Changing an antibody's side chains against ribosomal protein uL22

The target was large ribosomal subunit protein uL22 from Elusimicrobiota (possibly one domain of it): MEAKATAKFVRYTPRKVNQVLALIRNKKVEKTLEILSFLPKSTAVLVKKVLKSATANAGKFEDYSGLKVKEAWVGNGPILKRIRAGSKGRSMPIKKRTVHLTIIVTDASTYLRKK

The starting antibody Fv, with heavy (H:) and light (L:) chains each numbered sequentially and target residues left unprefixed: VH: EVQLVESGGGLIQPGGSLRLSCAASGLTISSYAMSWVRQAPGKGLEWVSVIYPSGGTQYADSVKGRFTISRDNSKNTLYLQMNSLRAEDTAVYYCARLTWAFDSWGQGTLVTVSS VL: DIQMTQSPSSLSASVGDRVTITCQASQDIDTFLNWYQQKPGKAPKLLIYDASKLRTGVPSRFSGSGSGTDFTFTISSLQPEDIATYYCQQSLLLPYTFGQGTRLEIK

Co-folded model of the target and the binder:
């Protein structure tokens, strides 16, 4: 069984988030929460929010024993295009990249759940 | 059925030391984050400390360097070693299981610090 | 640290009344908010987690709502056994912090 959650975010550096994701892959949810408790607040908050959503989607929110982080990655979201006024009346386009954080949790059980 | 039973509270002078115990049944304490939460008489609740399954710990600033959380997995028992006790440490001390919330609580043990 | 402020600090209501308690966080905590009931001389009991999810076995007259900084706890029809102090608590960042409590009495 697998369950997935994705959060859209702007203003986070993907490099810092990816460093955290490398620490939590293949870790039990309990261990992941411990790791997050020692990390800088901004990154920990983002990952914790997505982890909570993934455990809820697994139907194991109250008792997440036996769940582990199977996959976690940052991917590209929609590009936000903006126009800023430039000198001499020219427009200066700017782009704001959005990034998505996805976490997949899985039950460590050897049984298949369903097709 | 989860049961948490605290013991070891009592009257102690400022500067003294005391060790609290929390005997657990119906759960394996090494599988969960376990925490101490205190409540001064007639006051609200204050988180004190947590120990994670790996043995990692975190403390409230008010008790860092004075209190040590620990456990004995073979006895399924959580401990709080309290040193250099102060009047403001007077409270009922609860042990609790920490998941997304404090979802199981003991009945508490009273620690009174006065001259 | 994230401060949690409850309102009101105490209130009286009659059996059957709708009771509302509010909780405000000093910063955005998303839905990382829990509600506890503490009866006199007893340990706290978790009623609501994740702002609005009712713990298994808790009567349906209890509910919670909100996200971000503003949260509401409601008892739809007050019962005599609901006399207690109610606490909100944030679980986003250590140290996990509690509101100062709301003491509920029956008229």
């Amino acid at each position: 069984m697998e369950a997935k959650a994705t959060a859209k975010f702007v203003r986070y550096t993907p490099r810092k988030v990816n460093q955290v994701l490398a620490l939590i892959r293949n870790k039990k949810v309990e261990k992941t929460l411990e790791i997050l408790s020692f990390l800088p607040k901004s990154t920990a908050v983002l990952v914790k929010k997505v982890l909570k959503s993934a455990t809820a989607n697994a139907g194991k929110f109250e008792d997440y024993s036996g769940l582990k982080v199977k996959e976690a990655w940052v991917g590209n979201g929609p590009i936000l295009k903006r126009i800023r006024a430039g000198s001499k009346g020219r427009s200066m386009p700017i782009k704001k990249r959005t990034v998505h954080l996805t976490i997949i949790v899985t039950d460590a059980s050897t049984y298949l759940r369903k097709k | 059925e989860v049961q948490l039973v605290e013991s070891g509270g009592g009257l102690i002078q400022p500067g003294g030391s005391l060790r609290l115990s929390c005997a657990a049944s119906g759960l394996t304490i090494s599988s969960y984050a376990m925490s101490w939460v205190r409540q001064a008489p007639g006051k609200g609740l204050e988180w004190v400390s947590v120990i994670y399954p790996s043995g990692g710990t975190q403390y409230a600033d008010s008790v860092k360097g004075r209190f040590t959380i620990s456990r004995d997995n073979s006895k399924n028992t959580l401990y709080l070693q309290m040193n250099s006790l102060r009047a403001e440490d007077t409270a009922v001390y609860y042990c609790a299981r920490l998941t997304w919330a404090f979802d199981s609580w003991g009945q508490g043990t009273l620690v009174t610090v006065s001259s | 640290d994230i401060q949690m402020t409850q309102s009101p600090s105490s209130l009286s209501a009659s059996v059957g009344d709708r009771v509302t308690i509010t909780c405000q966080a000093s910063q955005d905590i998303d839905t990382f908010l829990n509600w506890y009931q503490q009866k006199p001389g007893k340990a706290p009991k978790l009623l609501i987690y994740d702002a609005s999810k009712l713990r298994t076995g808790v009567p349906s007259r209890f509910s919670g709502s909100g996200s971000g900084t503003d949260f509401t706890f409601t008892i739809s029809s007050l019962q005599p056994e609901d006399i207690a102090t109610y606490y909100c608590q944030q679980s986003l960042l250590l140290p996990y912090t509690f509101g100062q409590g709301t003491r509920l009495e029956i008229k």

Every structure and binding outcome here was computed, and none rests on an experimental measurement.

Round 1. H:Tyr32 to Ser in CDR-H1 was paired with H:Tyr52 to Asp in CDR-H2. The first tyrosine grazed Asp63 and Ser65, while the second lay against Glu34 and hydrogen-bonded to Ser37. The variant ranked far lower and was dropped. Its position on the target could not be modelled reliably, but removing the rings and placing a carboxylate near Glu34 were plausible costs.

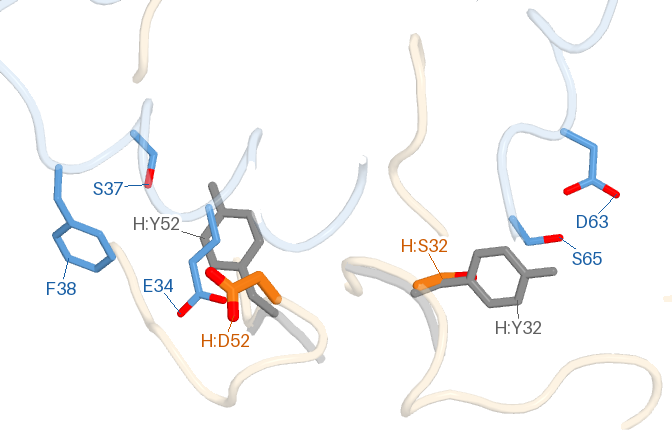
H:Tyr52 to Asp and H:Tyr32 to Ser, overlaid on the earlier pose near Glu34, Ser37 and Asp63, with old side chains gray, new ones orange and target residues blue. In every panel, a dashed line is a polar contact in that particular model; the text counts only contacts that most of the models share.

Round 2. The swaps were H:Ser31 to Asn in CDR-H1 and L:Lys53 to Arg in CDR-L2. The serine brushed Glu30, and the lysine had no lasting contact. The modelled interaction got stronger, and this became the working design. H:Asn31 still only brushed Glu30, but L:Arg53 settled against Phe61. Arginine's flat guanidinium group suits an aromatic face, making it the likelier contributor, though neither swap was tested alone.

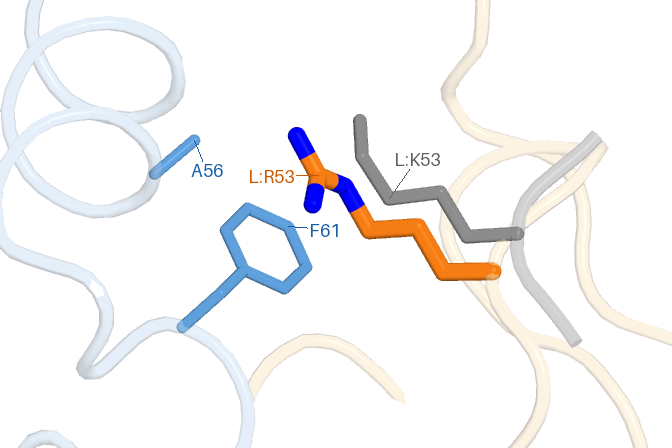
L:Lys53 to Arg, shown with Ala56 and Phe61.

Round 3. H:Tyr52 to Arg came with L:Asp30 to Trp in CDR-L1. The tyrosine covered Glu34 and Phe38 and bonded to Ser37; the aspartate rested on Lys49 and formed a salt bridge with Lys52. The predicted effect was negative, so neither was kept. H:Arg52 paired with Glu30, and L:Trp30 reached Val45, Leu46 and Lys49. These gains apparently could not repay the lost Lys52 bridge and the contacts with Ser37 and Phe38 given up by position H:52 and nearby H:Gln58.

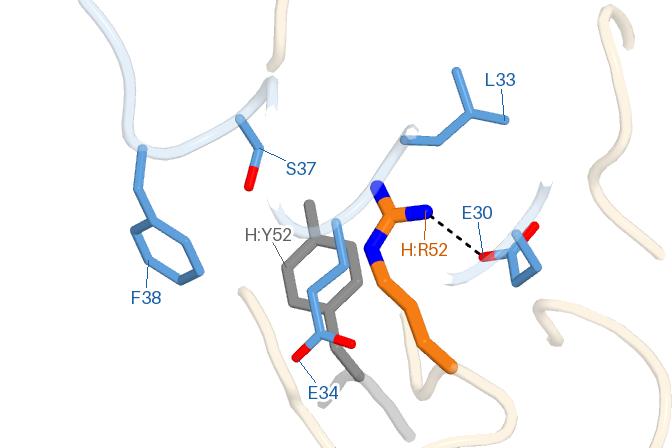
H:Tyr52 to Arg among Glu30, Glu34, Ser37 and Phe38.

Round 4. H:Gly56 to Ala altered a CDR-H2 residue that skimmed Glu34 and Phe38, and L:Tyr96 to Asn altered a CDR-L3 residue hydrogen-bonded to Lys48. The ranking hardly moved, and the working design stood. The new methyl group met Phe38, while the shorter asparagine fell away from Lys48 and H:Gln58 lost its bond to the Ser37 backbone. Gains and losses may have cancelled.

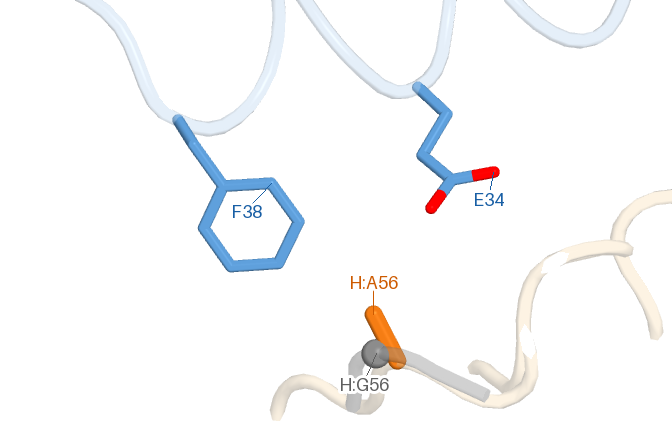
H:Gly56 to Ala beside Glu34 and Phe38.

Round 5. The light chain took L:Thr31 to Leu, L:Phe32 to Asp and L:Leu92 to Val. The threonine bonded to Lys52, and the phenylalanine lay across Lys48, Lys49 and Lys52. The leucine, in CDR-L3, touched Val45 and bonded to Lys48 through its backbone. This variant was predicted to bind far worse and was discarded. L:Asp32 bridged to Lys52, but L:Leu31 found no partner, L:Val92 lost the backbone bond, and L:Asp30 switched its bridge to Lys49. Lysines have long hydrocarbon stems, and a charge probably made a poor replacement for a ring covering them.

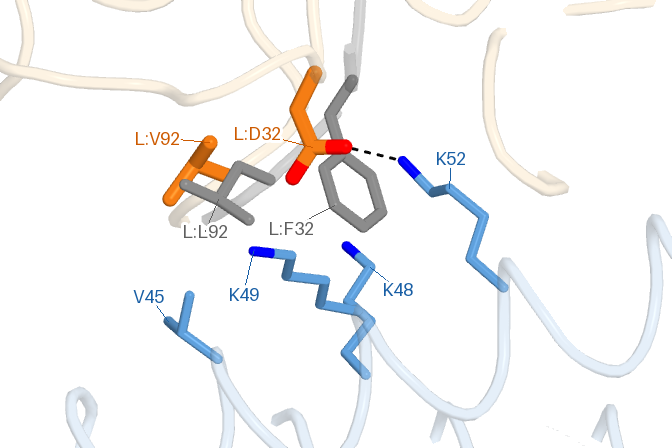
L:Phe32 to Asp and L:Leu92 to Val, with Val45, Lys48, Lys49 and Lys52.

Round 6. H:Ala33 to Phe, H:Gly56 to Asn and H:Asp103 to Asn spanned the heavy-chain CDRs. The glycine skimmed Glu34 and Phe38, and the others made no sustained contact. The design ranked higher, and all the swaps were carried forward. H:Phe33 lay against Glu30, Leu33 and Glu34; H:Asn56 bonded to Glu34 and touched Phe38; H:Asn103 bonded to the Glu62 backbone. Filling unused space and removing a negative charge near an acidic loop could each have helped.

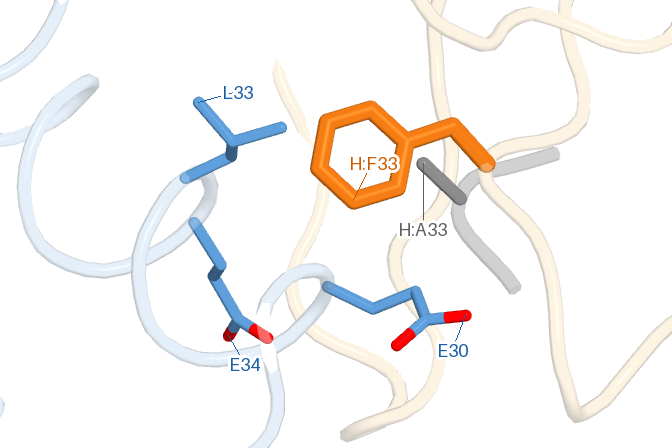
H:Ala33 to Phe facing Glu30, Leu33 and Glu34.

Round 7. H:Phe33 to Ser replaced the ring on Glu30, Leu33 and Glu34, while H:Arg97 to Gly replaced a CDR-H3 residue salt-bridged to Asp63. The modelled interaction got weaker, and both swaps were set aside. Neither small residue held on to the target. H:Thr99 also left Tyr64, H:Trp100 lost its bond to Thr55, and L:Arg55 lost its bridge to Glu62, suggesting that the loosening spread along the target's loop.

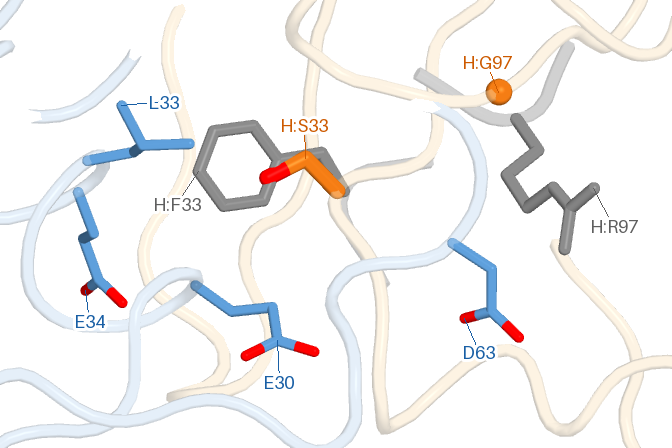
H:Phe33 to Ser and H:Arg97 to Gly, with Glu30, Leu33, Glu34 and Asp63.

Round 8. H:Tyr52 to Glu was combined with L:Asp30 to Ala. The tyrosine engaged Glu34, Ser37 and Phe38, and the aspartate engaged Lys49 and Lys52. The predicted effect was strongly negative, leaving the working design in place. H:Glu52 stayed against Phe38 but put its charge close to that of Glu34, and L:Ala30 lost touch with the lysines. H:Asn56 and H:Gln58 also lost their bonds to Glu34 and Ser37. Repulsion at one site probably compounded lost attraction at the other.

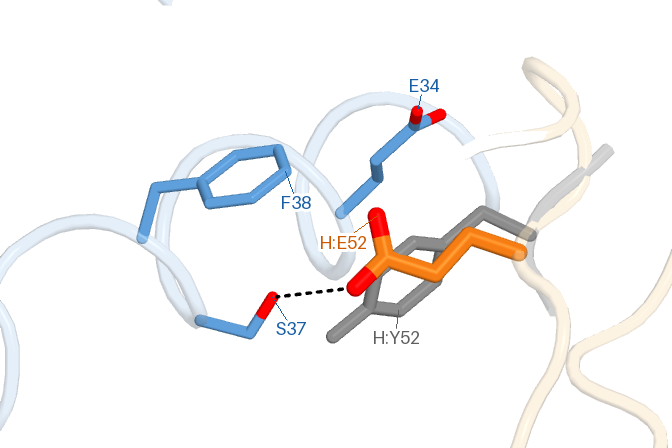
H:Tyr52 to Glu next to Glu34, Ser37 and Phe38.

Round 9. L:Phe32 to Tyr added a hydroxyl to the ring over Lys48, Lys49 and Lys52. L:Arg55 to Gly removed a CDR-L2 side chain that leaned on Glu62 and salt-bridged to it. The pair ranked far lower and was not retained. L:Tyr32 kept the ring contacts and added bonds to the Lys48 and Lys49 backbone, while L:Gly55 scarcely reached Glu62. The lost bridge or the cost of burying a hydroxyl may have mattered, but the contacts did not explain so large a drop.

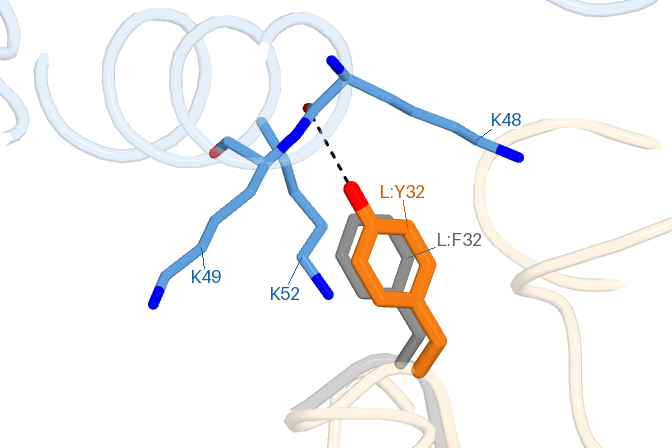
L:Phe32 to Tyr against Lys48, Lys49 and Lys52.

Round 10. H:Thr57 to Val changed a CDR-H2 residue at the edge of Phe38, and L:Tyr49 to Asp changed a framework residue resting on Phe61 and Glu62. Predicted binding stayed about level, so neither was adopted. H:Val57 remained peripheral, and L:Asp49 only grazed Phe61. The tyrosine seemed dispensable here, perhaps offset by a bond gained between H:Trp100 and the Phe61 backbone.

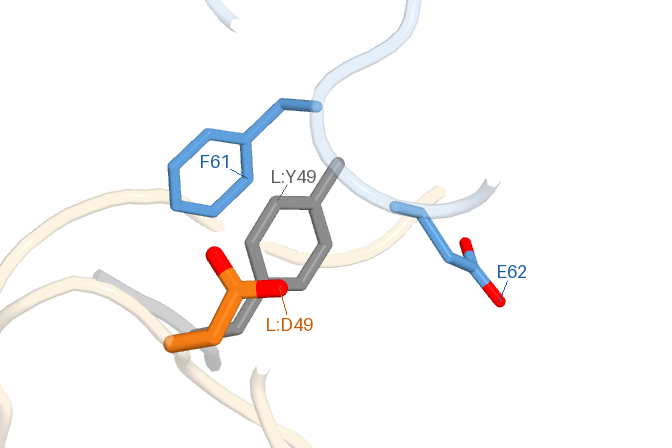
L:Tyr49 to Asp near Phe61 and Glu62.

Round 11. The swaps were H:Tyr52 to Trp, L:Asp50 to Glu and L:Leu93 to Phe. The tyrosine held Glu34, Ser37 and Phe38. The aspartate, in CDR-L2, touched Phe61 and bridged to Lys52, and the leucine, in CDR-L3, lay on Lys41 and Val45. The variant was predicted to bind worse and went no further. L:Phe93 kept the same partners, but L:Glu50 lost the bridge. H:Trp52 touched Glu34 and Ser37 without a hydrogen bond, and both it and H:Gln58 left Phe38. The larger ring may have fitted this helix less well.

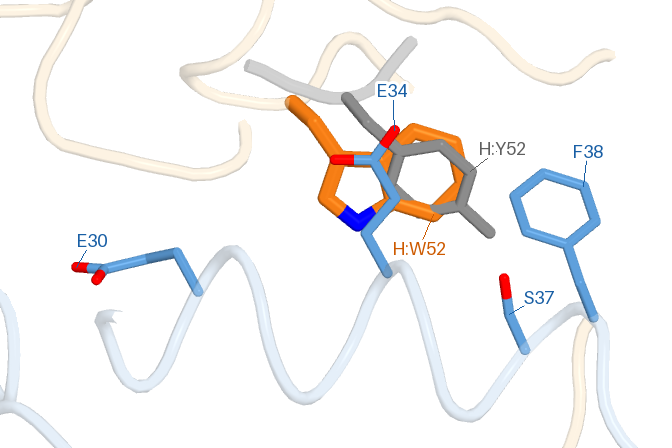
H:Tyr52 to Trp with Glu30, Glu34, Ser37 and Phe38.

Round 12. H:Pro53 to Tyr in CDR-H2 accompanied L:Asp50 to Glu and L:Leu93 to Met. The proline brushed Glu30 and Glu34, the aspartate met Lys52 and Phe61, and the leucine met Lys41 and Val45. The predicted effect was roughly neutral, and nothing was carried forward. H:Tyr53 bonded to Lys28 and rested on Glu30, possibly balancing the bridge that L:Glu50 again lost and the departure of L:Met93 from Val45. Since L:Glu50 was tolerated here, it was probably not the sole problem in round 11.

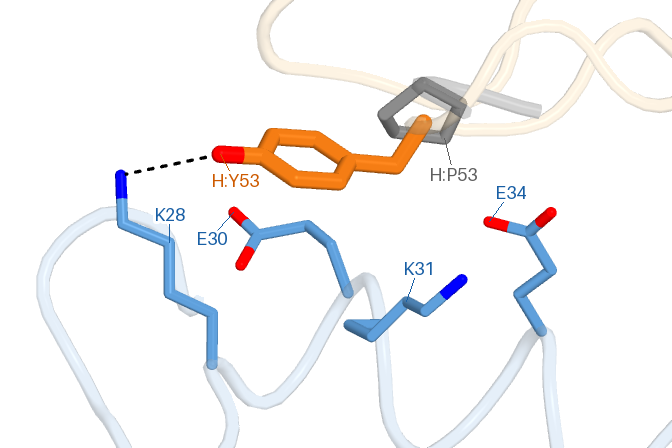
H:Pro53 to Tyr among Lys28, Glu30, Lys31 and Glu34.

Round 13. H:Thr99 to Ile in CDR-H3 was tried with L:Leu93 to Ile. The threonine bonded to the Glu62 backbone and touched Tyr64, and the leucine lay on Lys41 and Val45. The modelled interaction was essentially unchanged, as was the working design. H:Ile99 traded the hydrogen bond for nonpolar contact with Asp63 and stayed on Tyr64, apparently an even exchange. L:Ile93 kept the leucine's partners.

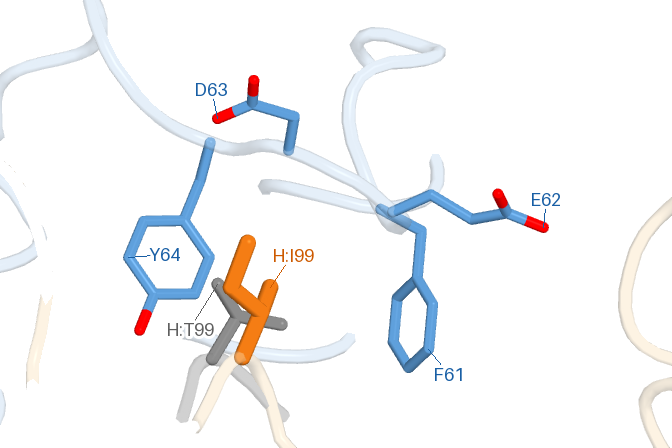
H:Thr99 to Ile alongside Phe61, Glu62, Asp63 and Tyr64.

Round 14. H:Pro53 to Asn and H:Thr57 to Ala both fell in CDR-H2, where the proline brushed Glu30 and Glu34 and the threonine brushed Phe38. The predicted effect was positive, and this became the working design. H:Asn53 sat more firmly against Glu30, while H:Ala57 stayed marginal. A small polar side chain may have suited that acidic edge, though the modest contact change explained little and could not separate the swaps.

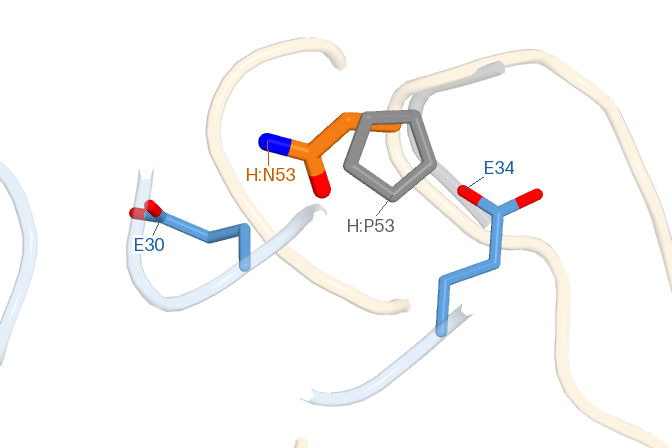
H:Pro53 to Asn beside Glu30 and Glu34.

Round 15. H:Tyr52 to Thr was joined by H:Leu98 to Asn in CDR-H3. The tyrosine still engaged Glu34, Ser37 and Phe38, whereas the leucine just reached Tyr64. The modelled interaction got much weaker, and the variant was rejected. H:Thr52 bonded to Glu34 and touched Phe38, but the Ser37 bonds from this position and H:Gln58 vanished. H:Asn98 remained peripheral, yet its neighbour H:Thr99 lost the Glu62 backbone bond. Either swap could have unsettled its loop.

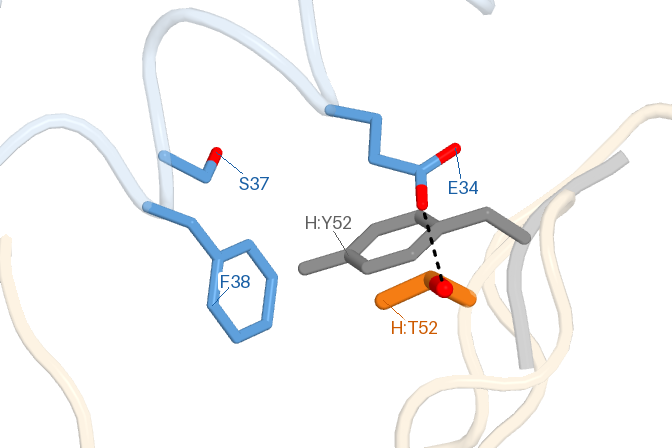
H:Tyr52 to Thr with Glu34, Ser37 and Phe38.

Round 16. H:Tyr32 to Phe, H:Phe33 to Asp and H:Ser54 to Thr were made together. The tyrosine now lay on Asp63 and bonded to it, the phenylalanine covered Glu30 and Leu33, and the serine bonded to Glu34. The design ranked far lower and was not kept. No dependable binding geometry emerged. A carboxylate between Glu30 and Glu34 was a likely liability, as was losing the hydroxyl that bonded to Asp63.

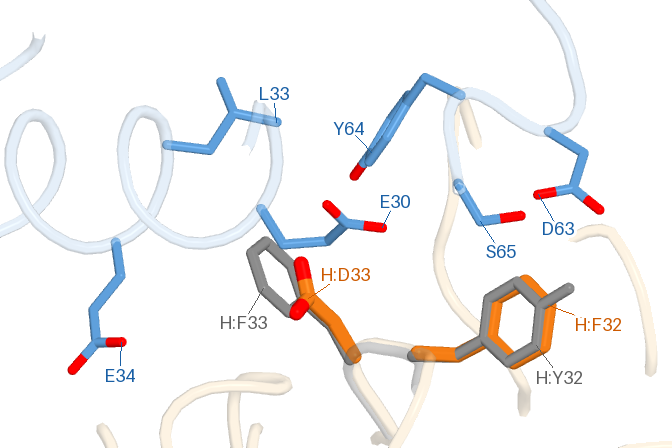
H:Phe33 to Asp and H:Tyr32 to Phe, overlaid on the earlier pose near Glu30, Leu33, Glu34 and Asp63.

The best design was that of round 14, which ranked far higher than the start and had a confidently modelled interface. It carried H:Ser31 to Asn, H:Ala33 to Phe, H:Pro53 to Asn, H:Gly56 to Asn, H:Thr57 to Ala, H:Asp103 to Asn and L:Lys53 to Arg.

Its sequence was: VH: EVQLVESGGGLIQPGGSLRLSCAASGLTISNYFMSWVRQAPGKGLEWVSVIYNSGNAQYADSVKGRFTISRDNSKNTLYLQMNSLRAEDTAVYYCARLTWAFNSWGQGTLVTVSS VL: DIQMTQSPSSLSASVGDRVTITCQASQDIDTFLNWYQQKPGKAPKLLIYDASRLRTGVPSRFSGSGSGTDFTFTISSLQPEDIATYYCQQSLLLPYTFGQGTRLEIK

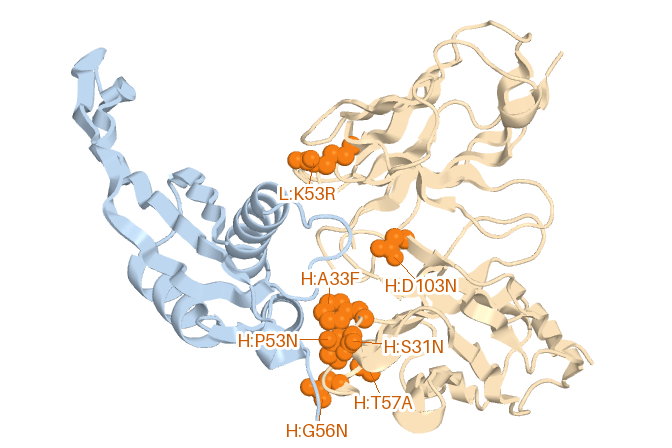
The whole final complex, with the target pale blue, the antibody pale orange and side chains differing from the start as orange spheres.

Because swaps always came in groups, the preferences at single positions remain inferences. Along the helix from Glu30 to Phe38, the predictions favored rings at H:33 and H:52 and neutral polar side chains at H:53, H:54, H:56 and H:58. Every variant that replaced H:Tyr52 ranked lower, and those placing an acid at H:33 or H:52 ranked far lower.

On the lysine-rich helix, the predictions favored L:Phe32 across the stems of Lys48, Lys49 and Lys52, aspartates nearby at L:30 and L:50, and hydrophobic side chains at L:92 and L:93 by Val45. H:Trp100, never swapped, spanned Leu33, Lys48, Lys52, Phe61 and Tyr64 at the centre. Near Glu62 and Asp63, the favored designs kept L:Arg55, H:Arg97 and H:Tyr32. Overall, the predictions favored building out from weakly engaged positions, while avoiding acids beside Glu34 and the loss of central rings or those arginines.